# Nanobody mutations at the surface of a DUF768 protein

The target is a DUF768 domain-containing protein from Actinomycetota.

Target sequence: MSTSPDIAGKTEDRLIGFISKWLGRHMGNEELRRQIAGSGTEGLSPGQVEAVEELAEELDRVAPGERGHVEMVARETVEVLALGE

Starting nanobody, numbered sequentially along the chain: QVQLVESGGGLVQAGDSLRLSCAASGRTFNIRTMAWFRQAPGKEREFVAAISLRDGNTYYADSVRGRFTISKDNAKNTVNLRMNSLKSEDTAIYYCAARDFRFRRRRSEDSIFDYWGQGTQVTVSS

All structures and effects on binding described here are computed rather than measured, and they may be mistaken.

## The CDR1 and CDR3 loops

The first variant combines T33Y in CDR1 with F113Y in CDR3 and is expected to be a much stronger binder than the starting nanobody, which has no reliable bound position. Tyr33 now rests against the target's Met72, while Tyr113 lies on the target's His69 and hydrogen-bonds to it. A broad ring suits methionine's flexible, nonpolar chain, and the hydroxyl at 113 offers a bond that phenylalanine cannot make. Either mutation may contribute, and both enter the template, the best design so far.

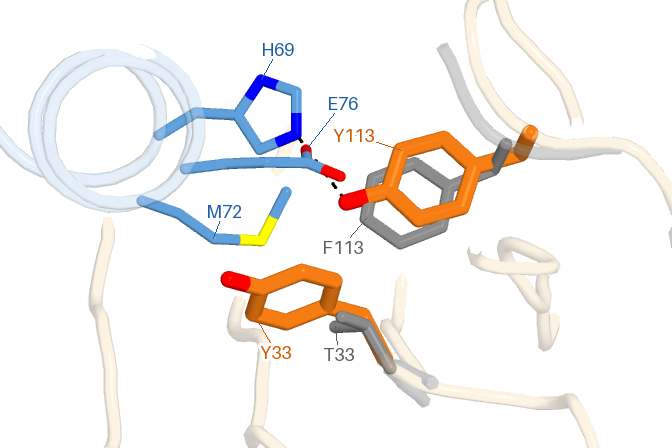
T33Y and F113Y near target His69, Met72 and Glu76, with old side chains in gray, new ones in orange and target residues in blue. Only one of the repeated predictions is pictured each time, with dashes for its possible hydrogen bonds; the description keeps to bonds found in a majority of the models.

With R99Q and Y113R in CDR3, the nanobody is far less likely to bind, by the model. The template's Arg99 forms salt bridges with target Glu54 and Glu76, which neutral glutamine cannot do, and arginine at 113 removes the ring that meets target His69. No convincing complex emerges, and the template stands.

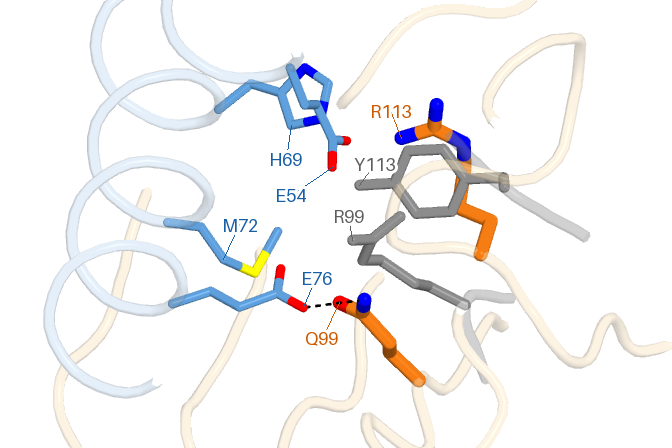
R99Q and Y113R with target Glu54, His69, Met72 and Glu76.

R32F, in CDR1, is expected to give a much weaker binder. Arg32 pairs with the target's Glu76 and Glu79, whereas the phenylalanine variant finds no dependable placement. An uncharged ring is presumably a poor partner for this acidic patch.

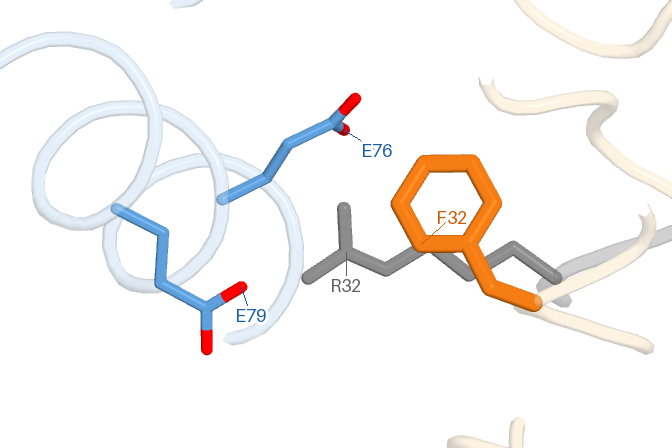
R32F with target Glu76 and Glu79.

Pairing Y33I with Y113F makes binding much less likely in the model, and the bound position becomes uncertain. Isoleucine replaces the ring against target Met72, while phenylalanine keeps a ring at 113 but cannot hydrogen-bond to target His69. This variant cannot separate the two effects.

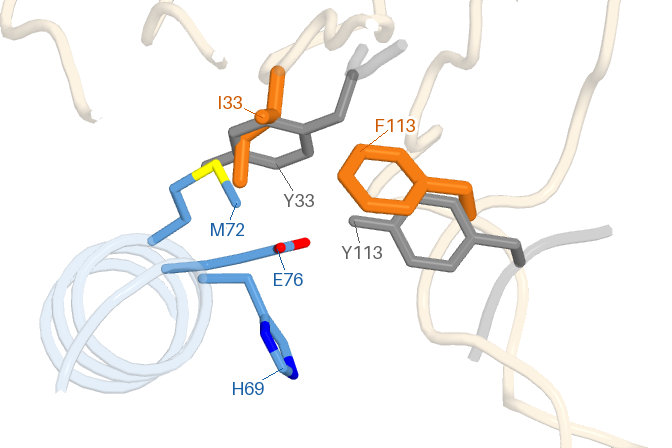
Y33I and Y113F with target His69, Met72 and Glu76.

A much weaker binder is also predicted for R99S with R107Y, both in CDR3, and no trustworthy complex results. Arg107 only grazes target Glu53, so losing the salt bridges from Arg99 to target Glu54 and Glu76 is the more plausible cause, although neither mutation is isolated here.

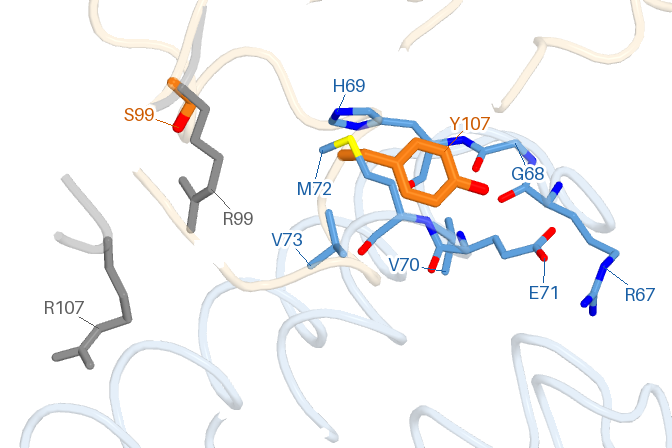
R99S and R107Y, laid onto the template's pose, with the target stretch from Arg67 to Val73.

Y33R alone leaves the nanobody far less likely to bind, by the model, with no clear docking position. Although the target is rich in glutamate, Tyr33 faces its Met72. The local need thus seems to be for a packing surface, which added positive charge does not replace.

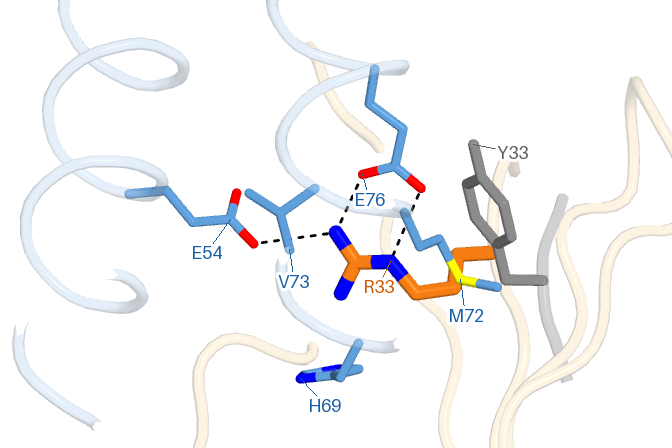
Y33R with target Glu54, His69, Met72, Val73 and Glu76.

The variant carrying Y33I and Y113E is expected to bind much more weakly and cannot be placed with confidence. It gives up the rings that meet target Met72 and His69. Glutamate could in principle pair with histidine, but it also brings negative charge toward an acidic surface.

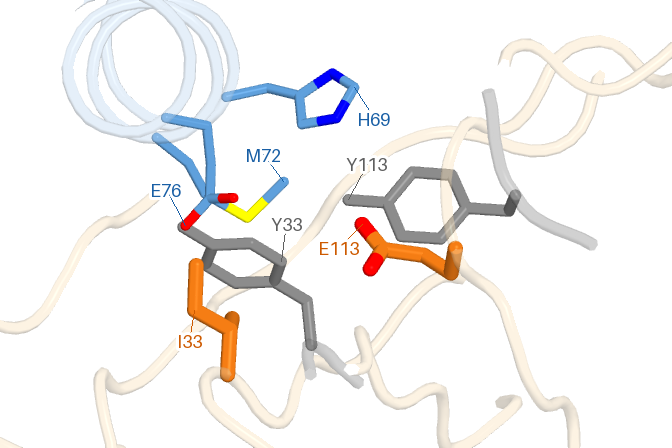
Y33I and Y113E with target His69, Met72 and Glu76.

## Contacts with the helix bearing Met72

Y33V together with Y59R, in CDR2, yields a far weaker predicted binder. In the template, Tyr59 lies across target Glu71, Met72 and Arg75, sharing Met72 with Tyr33. Valine is much smaller than tyrosine, and arginine at 59 might be repelled by target Arg75. Either change could explain why no settled complex remains.

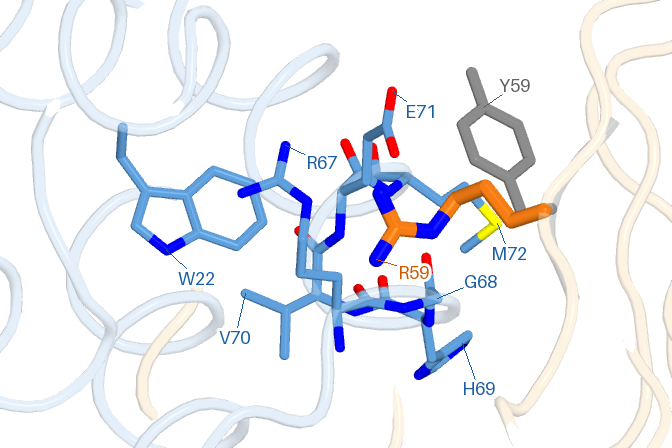
Y59R, laid onto the template's pose, with target Trp22 and Arg67 to Met72.

By the model, the CDR1 pair R32E and Y33T is much less likely to bind. The first mutation reverses the charge that paired with target Glu76 and Glu79, and the second replaces the ring on target Met72 with the original small threonine. As in the starting design, the binding position is unresolved.

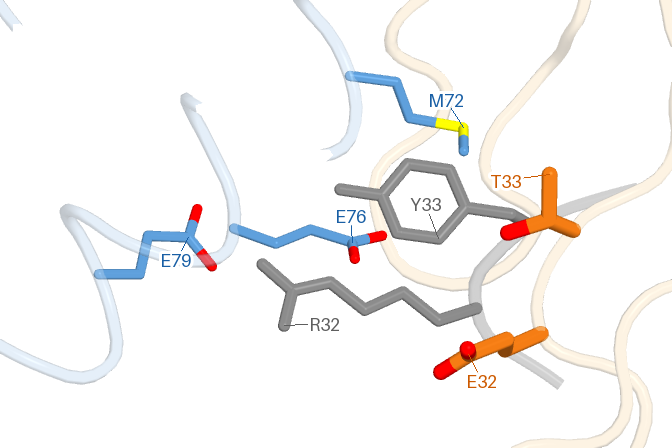
R32E and Y33T with target Met72, Glu76 and Glu79.

On its own, Y33I is expected to make a much weaker binder, again without a credible placement. This mutation could therefore account for the earlier results with Y113F and Y113E. Hydrophobicity alone appears insufficient beside target Met72, where the reach and flat face of Tyr33 probably matter.

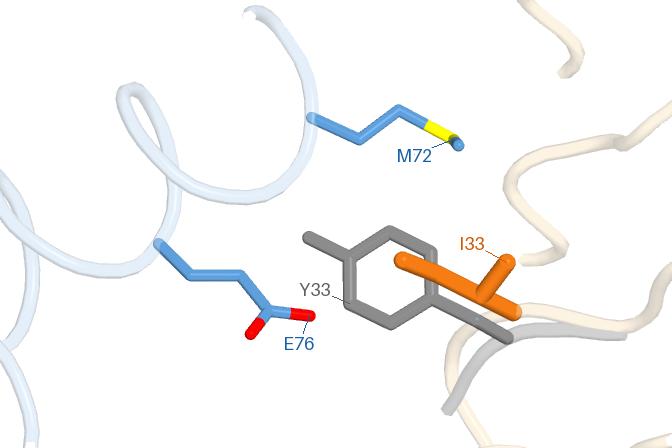
Y33I with target Met72 and Glu76.

## CDR3 and its neighbours

R99G makes the nanobody far less likely to bind in the model. The salt bridges to target Glu54 and Glu76 vanish, glycine makes no lasting contact, and the nanobody shifts on the target. This single mutation supports the inference that Arg99 is an electrostatic anchor, though glycine may also loosen the loop.

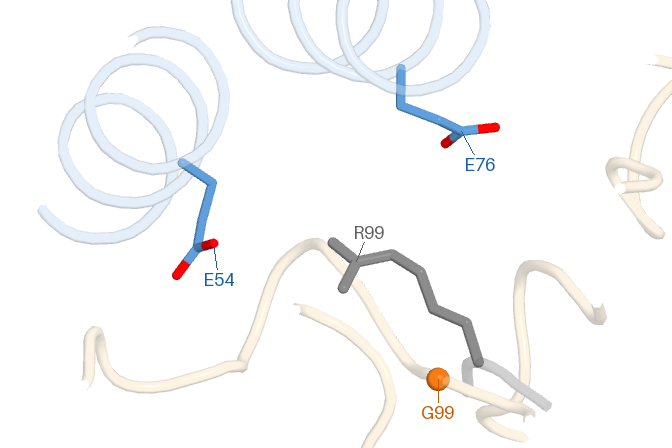
R99G with target Glu54 and Glu76.

The conservative CDR3 mutation R102K is expected to produce a stronger binder. Lysine keeps the positive charge on a slimmer end group, but neither side chain touches the target consistently in this comparison, so the contacts do not explain the gain. Lys102 joins Tyr33 and Tyr113 in the template.

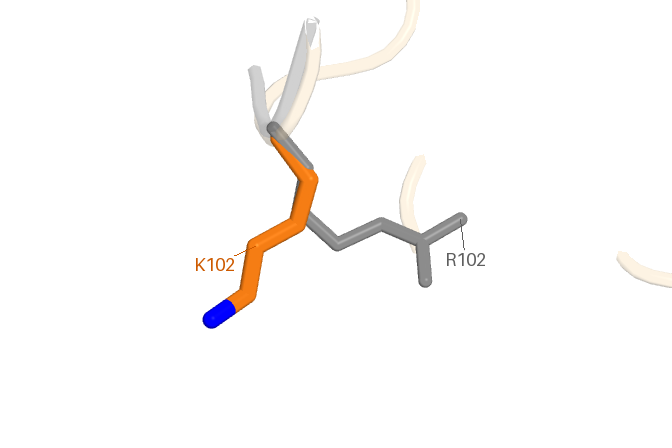
R102K, with no target residue close enough to be drawn.

Against this template, Y59K with R99Y is predicted to be a much weaker binder and lacks a well-defined complex. Lysine removes the ring spanning target Glu71, Met72 and Arg75, while tyrosine at 99 supplies bulk without the charge that attracted target Glu54 and Glu76.

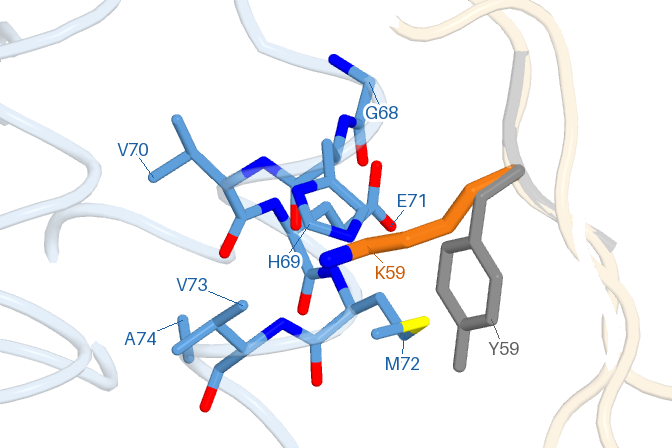
Y59K, laid onto the template's pose, with the target stretch from Gly68 to Ala74.

Combining Y33T and Y113L sharply lowers the modelled likelihood of binding, and no reliable arrangement is found. Threonine offers target Met72 little surface, and leucine has neither the ring nor the hydroxyl that engaged target His69. With position 33 also changed, the cost at 113 remains unknown.

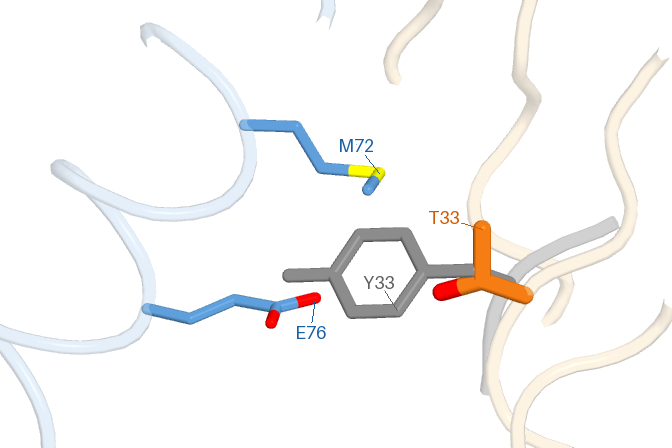
Y33T with target Met72 and Glu76.

I112P, in CDR3, is expected to be a far weaker binder. Ile112 nestles against target Glu54 and His69, whereas proline only brushes Glu54. The lost packing is a likely cause, and proline's rigid backbone may also disturb neighbouring Tyr113.

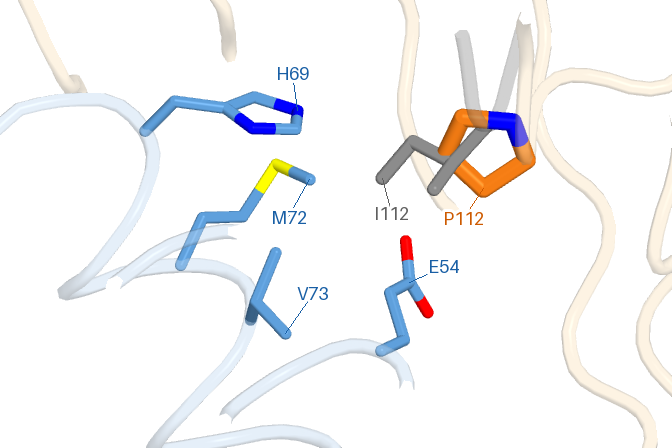
I112P with target Glu54, His69, Met72 and Val73.

## CDR2 and the surrounding surface

With R32K and Y59I, binding becomes much less likely by the model, and the nanobody has no secure position. Lysine retains the charge at 32 but lacks the forked end with which arginine can span target Glu76 and Glu79. Isoleucine probably covers less of target Glu71, Met72 and Arg75 than Tyr59 does. Either difference may be responsible.

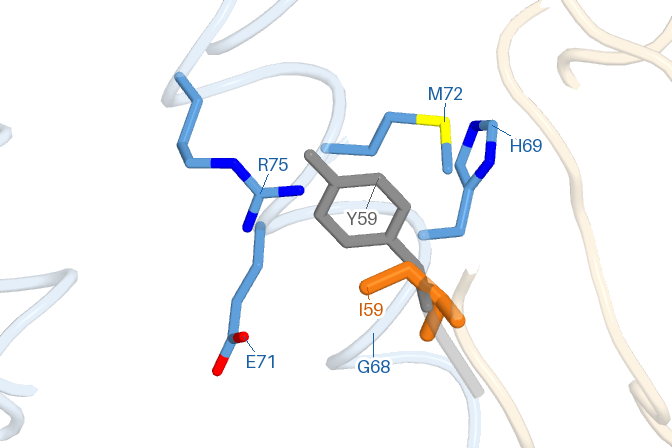
Y59I with target Gly68, His69, Glu71, Met72 and Arg75.

A variant bearing Y59Q and the CDR3 mutation R105V is expected to be a much weaker binder, with no dependable complex. Glutamine gives up the aromatic face that lies on the target helix. The template's Arg105 has a backbone hydrogen bond with target Glu50, which valine need not abolish, but valine does remove positive charge near that glutamate.

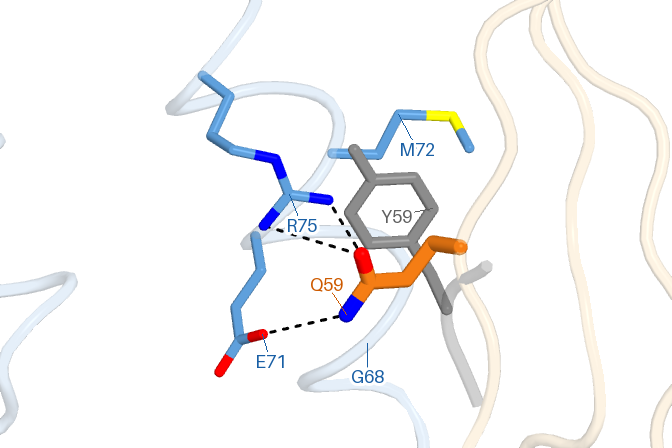
Y59Q with target Gly68, Glu71, Met72 and Arg75.

N57I in CDR2 together with E109S in CDR3 is more likely to bind, by the model. Neither position holds a steady target contact before or after. Elsewhere, the nanobody's Asp62 gains a backbone hydrogen bond with target Glu66, although this brings like charges close together. Removing Glu109 may ease repulsion from the acidic target, but neither mutation can be credited separately. Both are kept.

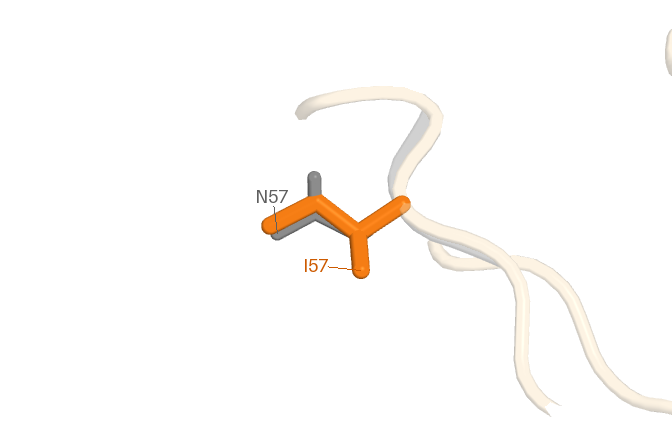
N57I, with no target residue close enough to be drawn.

## The interface as a whole

The best design carries T33Y, N57I, R102K, E109S and F113Y. It is expected to be a much stronger binder than the starting nanobody, though its predicted interface is only moderately certain.

Final sequence: QVQLVESGGGLVQAGDSLRLSCAASGRTFNIRYMAWFRQAPGKEREFVAAISLRDGITYYADSVRGRFTISKDNAKNTVNLRMNSLKSEDTAIYYCAARDFKFRRRRSSDSIYDYWGQGTQVTVSS

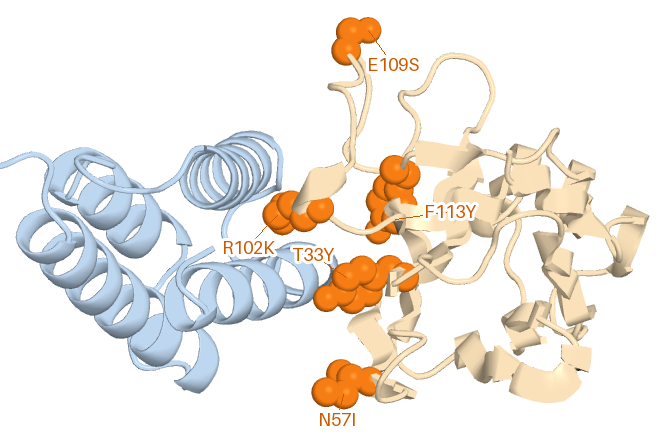
The final complex, with the target in pale blue, the nanobody in pale orange and side chains that differ from the start as orange spheres.

The predictions favor close packing around the target's His69 and Met72. Nanobody Tyr33 and Tyr59 cover Met72, while Ile112, Tyr113 and framework Phe47 gather around His69. Single mutations support a large aromatic side chain at 33 and isoleucine over proline at 112. Tyrosine also seems preferable at 59 and 113, but these positions change only alongside others.

They also favor positive side chains facing the target's glutamates. In the final model, nanobody Arg99 pairs with target Glu54 and Glu76, Arg32 and Arg54 with target Glu79, and Arg105 with target Glu50. Lys102, despite its earlier lack of contacts, here forms salt bridges with target Glu54 and Glu76 and lies against target Ala51 and Val80, while nanobody Phe103 meets target Val80 and Glu85. The evidence for keeping arginine is firmest at 32 and 99.

The changes to avoid, by these predictions, are loss of the positive charge at 32 or 99, a small, aliphatic or charged residue at 33, and proline at 112. This target appears to want positive charge at its acidic patches and broad, uncharged surfaces over His69 and Met72.